# Editing a nanobody against a biotin carboxyl carrier protein

The target is the biotin carboxyl carrier protein subunit of acetyl-CoA carboxylase from Actinomycetes.

Target sequence: MTAPMQGTVVKVAVEEGQQVSSGDLIAVLEAMKMENPVTAHKDGTITGLAVEPGAAVTQGTVLAEIKD

Starting nanobody, numbered sequentially: QVQLVESGGGSVQAGGSLRLSCAASGNTSSIKIMGWFRQGPGKEREGVASILTSDGRTYYTDSVKGRFTISQDNAKNTIYLQMNSLKPEDTAMYFCAGDRYDLSIRQLNRIWDYWGRGTQVTVSS

Structure prediction before any mutation:
């Protein structure tokens, strides 16, 4: 799961090791006065959670991974 | 700053009913989804139900479907949990929660921004 654009993380909605389903909210980014939700693309377990609220990211920054 | 205050808890016999309330105050326009959680003796806290404040869509966990109803009164910034056909296993501290982001109403296990202190519900057999 990577950031789709440059921005600031304003919310992290999951914890390391948490089970998620496709469509679940992972994080919210703020860019250009707009909030952009980042959702899980598949079911799985959150691993490698790499961001906290307030972090600056660029397009392609890894936010977390989802493992089957 | 948001505050959530639950009320309506108490003791009831199995088969009975209770109605919980959760009043929100402060920056209530920021709240897009609200929910009820509960924590029974020796158990982890679990989600019960959620409601989108914008349109009133609801979600329920399987253990309470058909018995519990979540509703809202947006003029009072308050949500309710009507609990019918109560069972001893419904005994728990019930918490109100709120979040700024309304995506994925079924995702009760997300991190929620705002929490109340809880109200106790005790169901005796």
């Amino acid at each position: 799961m990577t950031a789709p654009m440059q921005g600031t993380v304003v919310k992290v909605a999951v914890e390391e090791g948490q089970q998620v389903s496709s469509g679940d909210l992972i994080a919210v980014l703020e860019a250009m006065k707009m909030e952009n939700p980042v959702t899980a693309h598949k079911d799985g377990t959150i691993t490698g959670l790499a961001v906290e609220p307030g972090a600056a990211v660029t397009q392609g920054t890894v936010l977390a991974e989802i493992k089957d | 700053q948001v505050q959530l205050v639950e009320s309506g808890g108490g003791s009831v016999q199995a088969g009975g009913s209770l109605r919980l309330s959760c009043a929100a105050s402060g920056n209530t326009s920021s709240i897009k989804i609200m929910g009820w959680f509960r924590q029974g003796p020796g158990k982890e806290r679990e989600g019960v139900a959620s409601i989108l404040t914008s349109d009133g869509r609801t979600y329920y966990t399987d253990s309470v479907k058909g018995r519990f109803t979540i509703s809202q009164d947006n003029a009072k910034n308050t949500i309710y949990l009507q609990m019918n056909s109560l069972k001893p296993e419904d005994t728990a501290m019930y918490f109100c929660a709120g979040d700024r982001y309304d995506l994925s109403i079924r995702q009760l296990n997300r991190i929620w921004d705002y929490w109340g202190r809880g109200t106790q519900v005790t169901v005796s057999s």

All structures and outcomes here are computed predictions, untested by experiment.

## CDR3 along the target's strands

What happens with Asp113→Tyr in the binder's CDR3?

Prediction: The candidate ranks far lower than the starting design, our initial baseline. Asp113 forms a salt bridge with target Lys11, which neutral tyrosine cannot do, and the model no longer places the nanobody reliably.

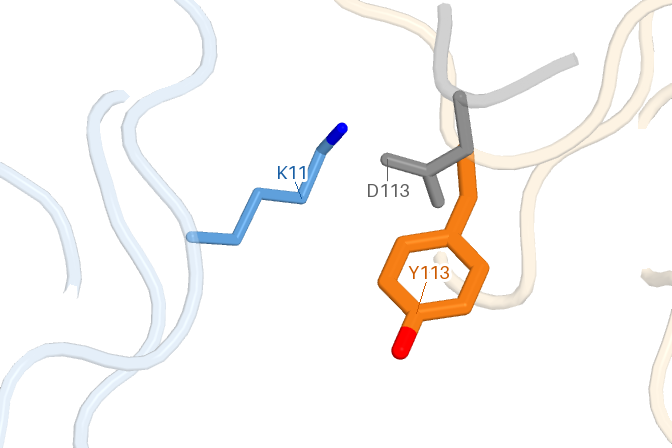
Asp113→Tyr beside target Lys11, with the old side chain gray, the new one orange and target residues blue. The close-ups each come from a single predicted structure, whose polar contacts are dashed; the text follows the consensus of the predictions, so the two can differ.

How do Leu103→Phe and Ile105→Pro fare together?

Prediction: The pair ranks higher and becomes the baseline. Phe103 keeps leucine's contacts with target Leu25 and Pro37 and also reaches Val28, plausibly covering this hydrophobic patch better. Neither residue at 105 engages the target consistently. Binder Ser104 gains a hydrogen bond to the target's Gly23 backbone, while Asn109 loses one to the Gln19 backbone. The credit belongs to the edits jointly.

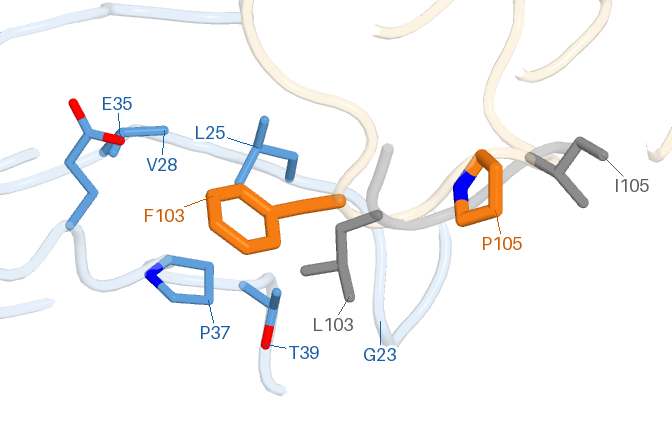
Leu103→Phe and Ile105→Pro, with target Leu25, Val28 and Pro37.

What about Arg100→Lys with Gln107→Tyr?

Prediction: The effect is strongly negative. Lys100 drops arginine's hydrogen bond to the backbone of target Val10. Tyr107 still lies against target Asp24 and Leu25 and adds Thr39, but lacks glutamine's hydrogen bond to the Leu25 backbone. Either loss could matter.

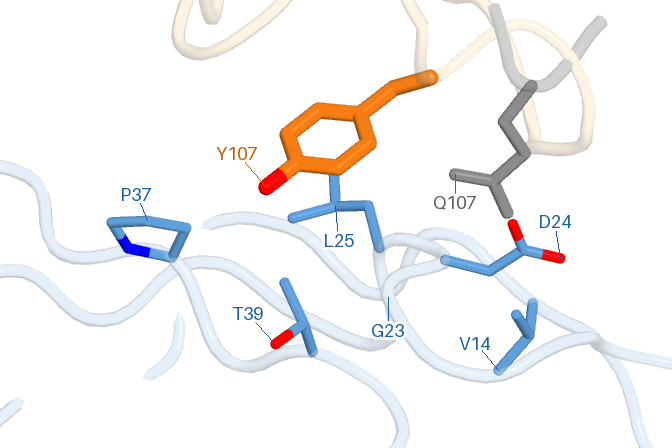
Gln107→Tyr near target Asp24, Leu25 and Thr39.

And Phe103→Pro with Gln107→Arg?

Prediction: This combination ranks far lower, with no dependable binding arrangement. It removes both the ring covering the target's hydrophobic patch and the glutamine bonded to its backbone. Proline may also distort the loop.

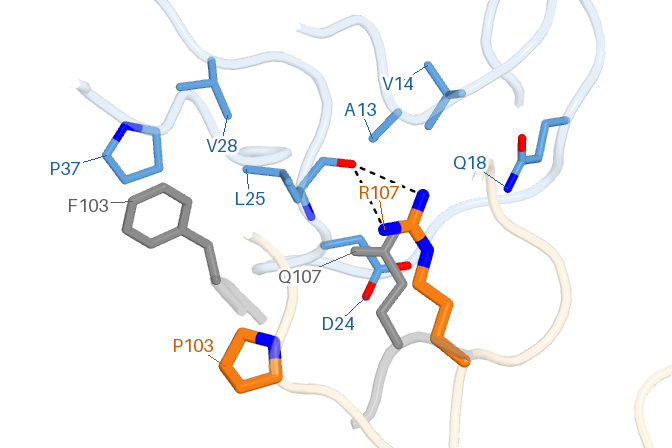
Gln107→Arg and Phe103→Pro, with target Asp24, Leu25, Val28 and Pro37.

## CDR1 and the side chains facing Lys11 and Asp24

Does Ser29→Asp in CDR1 make a difference?

Prediction: The effect is about neutral, and the baseline stays. Neither side chain makes lasting contact with the target, so the added charge has no obvious partner there.

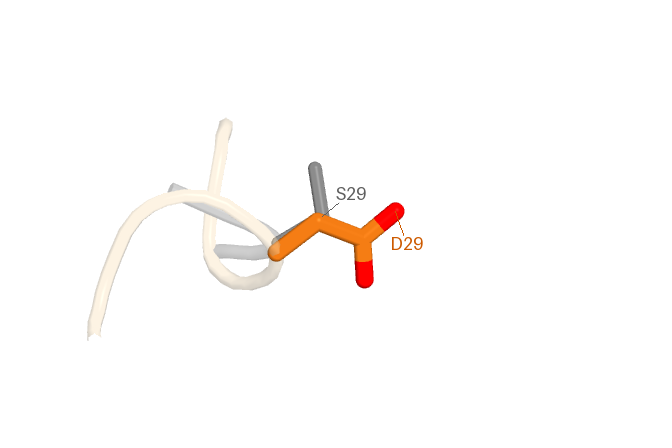
Ser29→Asp, with no target residue close enough to draw.

Back in CDR3, what does Tyr101→Arg do?

Prediction: It ranks far lower. Tyr101 rests against target Lys11, Val28 and Glu35 and hydrogen-bonds to Glu35. Arginine could in principle pair with that glutamate, but the model finds no convincing complex. Losing the ring and putting a positive charge beside Lys11 are both plausible causes.

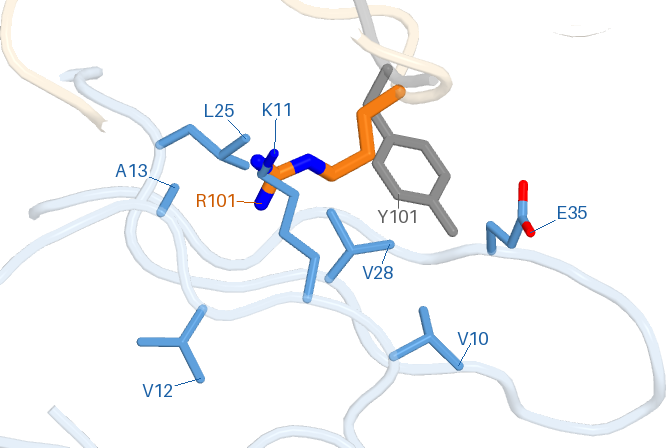
Tyr101→Arg laid onto the earlier design's pose, near target Lys11, Val28 and Glu35.

How does Gln107→Asp compare?

Prediction: The effect is negative. The shorter aspartate gives up glutamine's contact and backbone hydrogen bond with target Leu25. It also sits close to target Asp24, where the two negative charges probably repel.

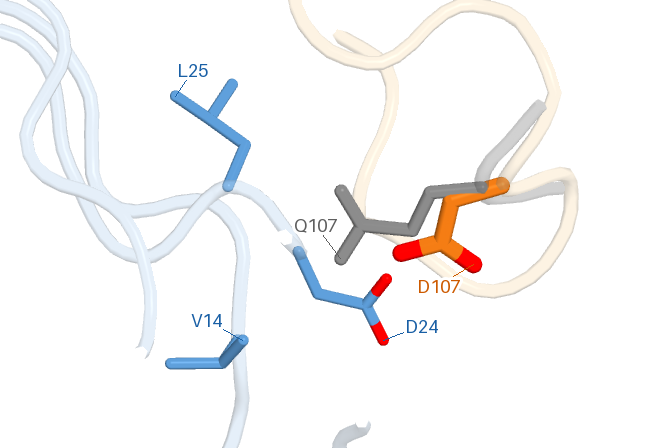
Gln107→Asp beside target Asp24 and Leu25.

What comes of Asp99→Glu?

Prediction: This candidate ranks higher, so Glu99 joins the baseline. Both acids form a salt bridge with target Lys11, and binder Tyr101 actually loses its hydrogen bond to target Glu35. The longer side chain may reach the lysine more comfortably, though the contacts alone do not explain the gain.

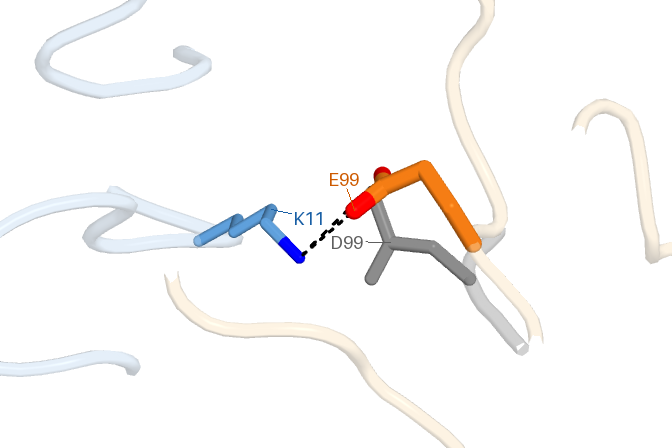
Asp99→Glu beside target Lys11.

Where do Ser104→Gly and Pro105→Ile leave the design?

Prediction: Together they rank lower. Ser104 hydrogen-bonds to the backbone of target Gly23 and Leu25 and nestles against Asp24 and Leu25; glycine keeps none of this. Position 105, back to its original isoleucine, stays off the target. Losing the serine is the likelier cause, though extra loop flexibility from either edit could contribute.

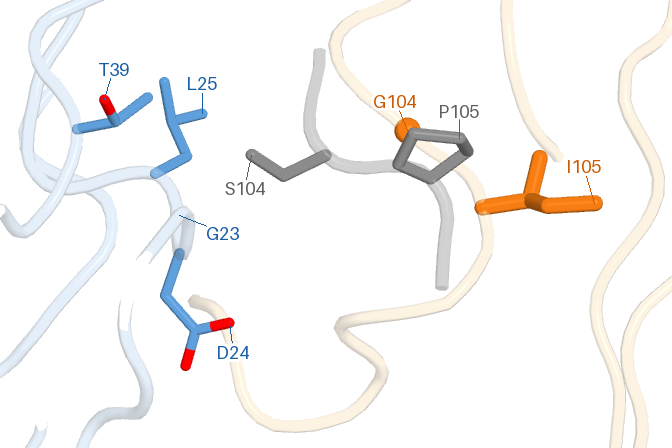
Ser104→Gly and Pro105→Ile, with target Gly23, Asp24 and Leu25.

What does Ser29→Asp do now that Glu99 is in place?

Prediction: The ranking is essentially unchanged, and the edit is left out. Position 29 remains away from the interface, and a new contact between binder Phe103 and target Glu35 brings no evident benefit.

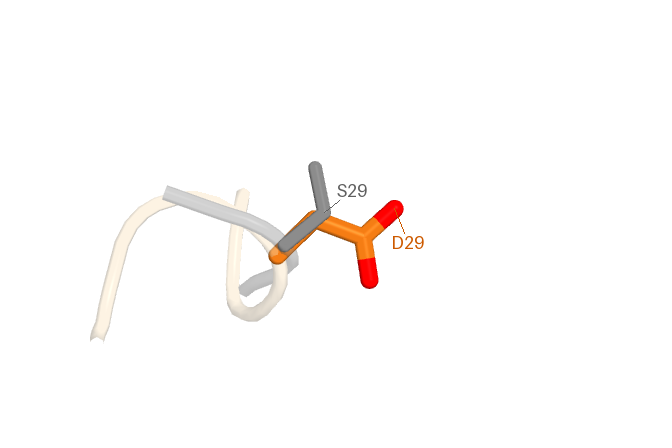
Ser29→Asp, again with no target residue nearby.

## CDR3 around Gln18 and Leu25

How does the design respond to Asn109→Lys?

Prediction: The effect is large and negative. The binder's backbone at 109 still hydrogen-bonds to target Gln18, but Ser104 and Gln107 lose close contact with target Asp24, which instead forms a salt bridge with binder Arg106. The longer side chain seems to shift how the loop sits.

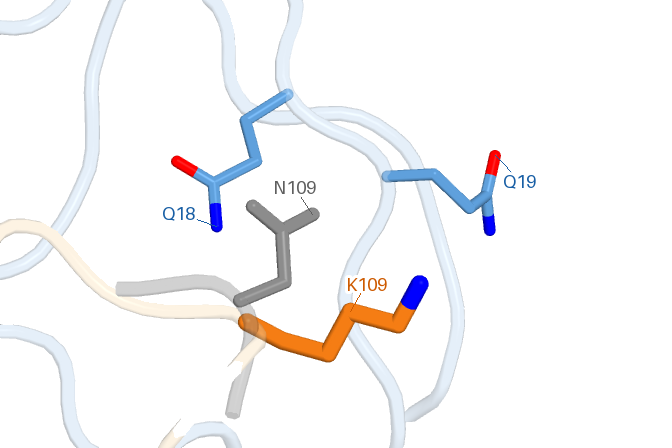
Asn109→Lys near target Gln18 and Gln19.

What follows from Ser104→Tyr?

Prediction: The candidate ranks far lower. Tyrosine touches target Leu25 and Thr39 but forfeits serine's hydrogen bonds to the Gly23 and Leu25 backbone. As with glycine, the missing piece appears to be a small hydroxyl held close to the target's main chain.

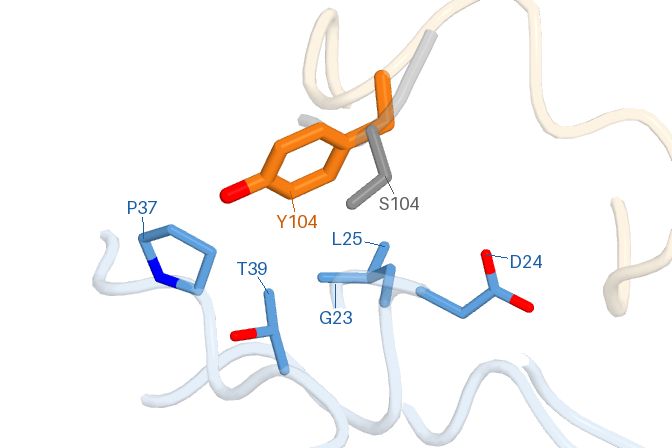
Ser104→Tyr near target Gly23, Leu25 and Thr39.

What is the effect of Arg110→Leu?

Prediction: It is strongly negative. Arg110 leans on target Leu25, whereas leucine only grazes Leu25 and Ala13. Binder Ser104 also loses its bond to the target's Gly23 backbone, though Tyr101 regains its bond to Glu35. These modest changes hardly explain the drop, so arginine may help shape the loop.

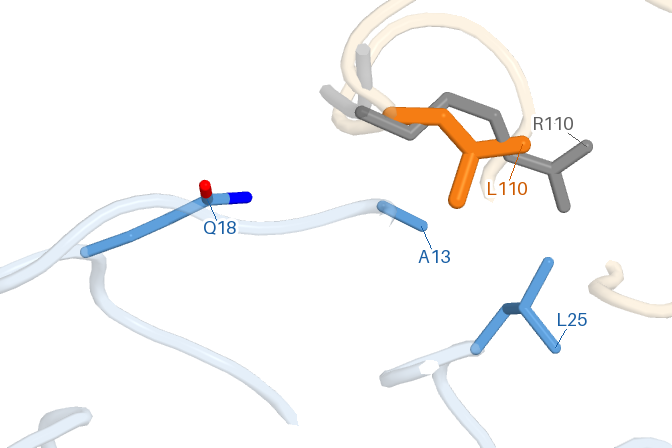
Arg110→Leu near target Ala13, Gln18 and Leu25.

How about Arg110→Lys alongside Ile111→Arg?

Prediction: The pair ranks far lower. Lys110 retains the charge but leaves target Leu25 and merely brushes Ala13. Arg111 preserves isoleucine's main-chain hydrogen bonds to target Lys11 and Ala13 and forms a salt bridge with Glu15, but loses contact with Val14. The new charge pair evidently does not offset what the two edits cost.

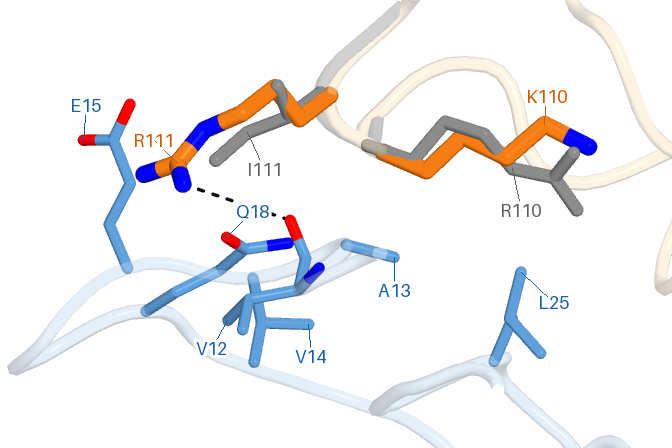
Ile111→Arg and Arg110→Lys, with target Ala13, Val14, Glu15 and Leu25.

What happens when Arg100→Trp accompanies Gln107→Arg?

Prediction: The effect is heavily negative, despite several new contacts. Trp100 lies against target Val10, Lys11 and Glu35 and removes a positive charge near Lys11. Arg107 forms a salt bridge with target Asp24 and bonds to the Ser22 and Gly23 backbone. However, the original hydrogen bonds from these positions to the Val10 and Leu25 backbone disappear, and binder Phe103 slips off target Val28, suggesting a poorer overall fit.

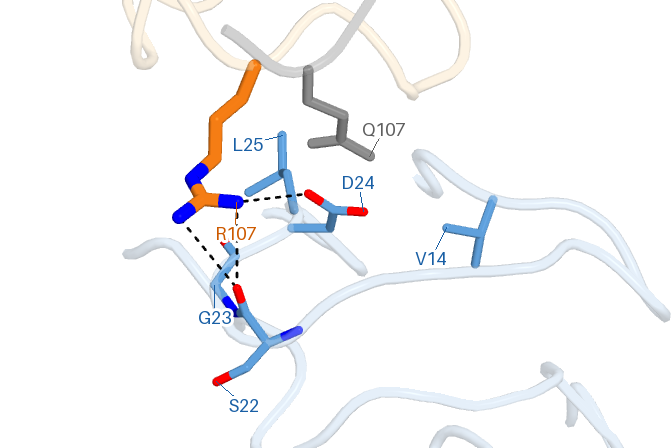
Gln107→Arg near target Ser22, Gly23 and Asp24.

Where does Asn109→Leu rank?

Prediction: Far lower, and the nanobody's placement becomes uncertain. Asn109 bonds to target Gln18 through its backbone, which leucine could also do. Taken with the lysine result, this suggests that a compact polar side chain supports the local loop shape.

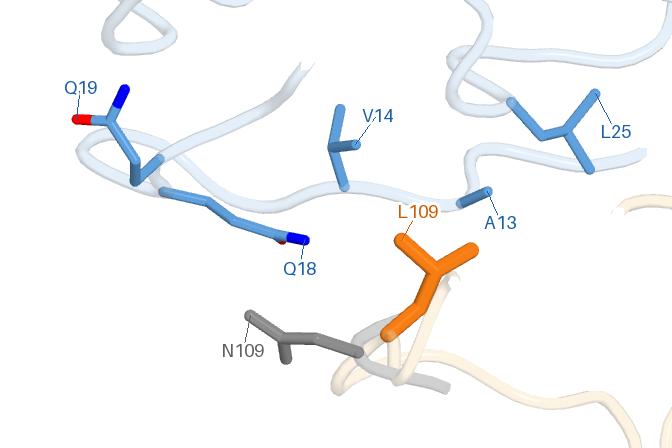
Asn109→Leu near target Gln18 and Gln19.

## The middle and flanks of CDR3

What does Pro105→Trp bring?

Prediction: The effect is positive, and this becomes the baseline. Like proline, tryptophan has no persistent contact with the target. Elsewhere, binder Glu99 settles against target Lys11, and binder Asn109 against target Gln18. Any benefit is probably indirect, perhaps through loop conformation.

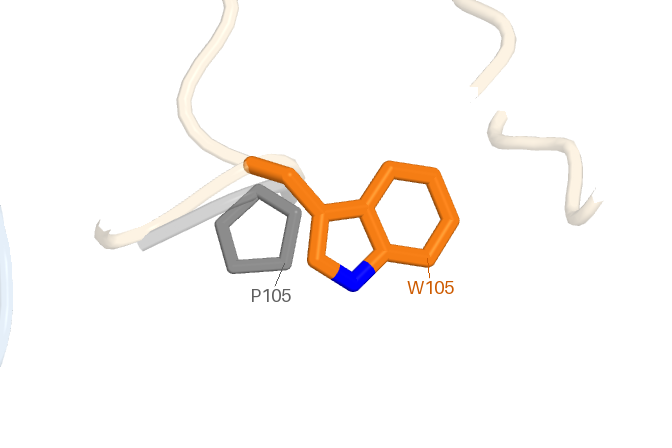
Pro105→Trp, with no target residue within drawing range.

How do Arg100→Glu and Phe103→Leu perform?

Prediction: They rank far lower, yielding no trustworthy complex. Glutamate might seem suited to nearby target Lys11, but it cannot donate arginine's hydrogen bond to the Val10 backbone. Leucine removes the ring that reaches target Val28. Since the starting design tolerates Leu103, suspicion leans toward Glu100, though that edit is not tested alone.

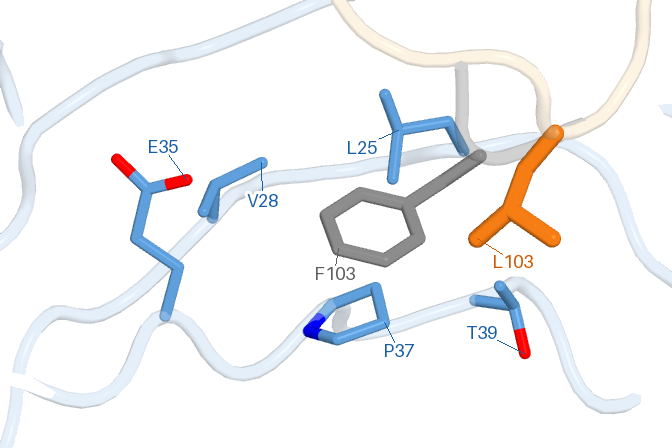
Phe103→Leu near target Leu25, Val28 and Pro37.

And Arg110→Phe with Ile111→Asn?

Prediction: The effect is sharply negative. Phe110 rests on target Ala13, where arginine only skims Ala13, Gln18 and Leu25. Asn111 keeps the main-chain bonds and adds hydrogen bonds to target Glu15 and the Val12 and Val14 backbone, but loses isoleucine's nonpolar contact with Val14. Binder Ser104 also loosens from target Gly23 and Asp24. Either edit could be responsible.

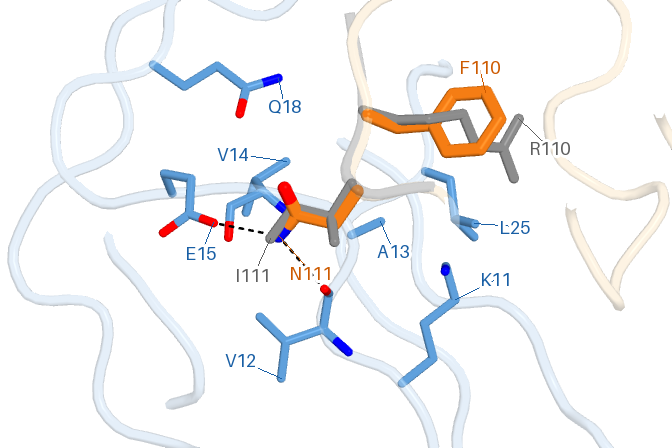
Ile111→Asn and Arg110→Phe, with target Val12, Ala13, Val14 and Glu15.

## What this target wants

The best design carries Asp99→Glu, Leu103→Phe and Ile105→Trp, the last reached by way of proline. It ranks far higher than the start, and its interface is predicted with confidence.

Final sequence: QVQLVESGGGSVQAGGSLRLSCAASGNTSSIKIMGWFRQGPGKEREGVASILTSDGRTYYTDSVKGRFTISQDNAKNTIYLQMNSLKPEDTAMYFCAGERYDFSWRQLNRIWDYWGRGTQVTVSS

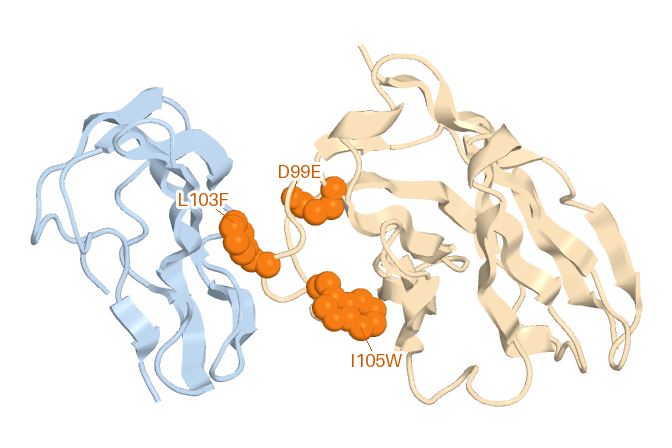
The final complex, with the target pale blue, the binder pale orange and side chains that differ from the start as orange spheres.

The predictions favor an interface carried by CDR3. Target Lys11 suits acidic partners at binder positions 99 and 113, with glutamate preferred at 99. The target surface around Leu25, Val28 and Pro37 suits aromatic rings: Tyr101 and, judging from paired edits, Phe103.

Along the target's exposed backbone, the predictions favor keeping the binder's hydrogen bonds from Arg100 to Val10, from little Ser104 to Gly23 and Leu25, and from Gln107 to Leu25. Binder Ile111 adds main-chain bonds and nonpolar cover over target Ala13 and Val14, although it is only replaced in paired edits. The binder's compact Asn109 and long Arg110 appear to matter more than their contacts suggest. Away from the target, tryptophan is favored at 105, while serine and aspartate serve equally at 29.

The predictions argue against losing the binder's acid at 113, placing one at 107 beside target Asp24, putting arginine at 101, or adding bulk at 104 or 109. They also discourage trading established contacts for new ones, since several candidates gain a salt bridge or extra hydrogen bonds and still rank far lower.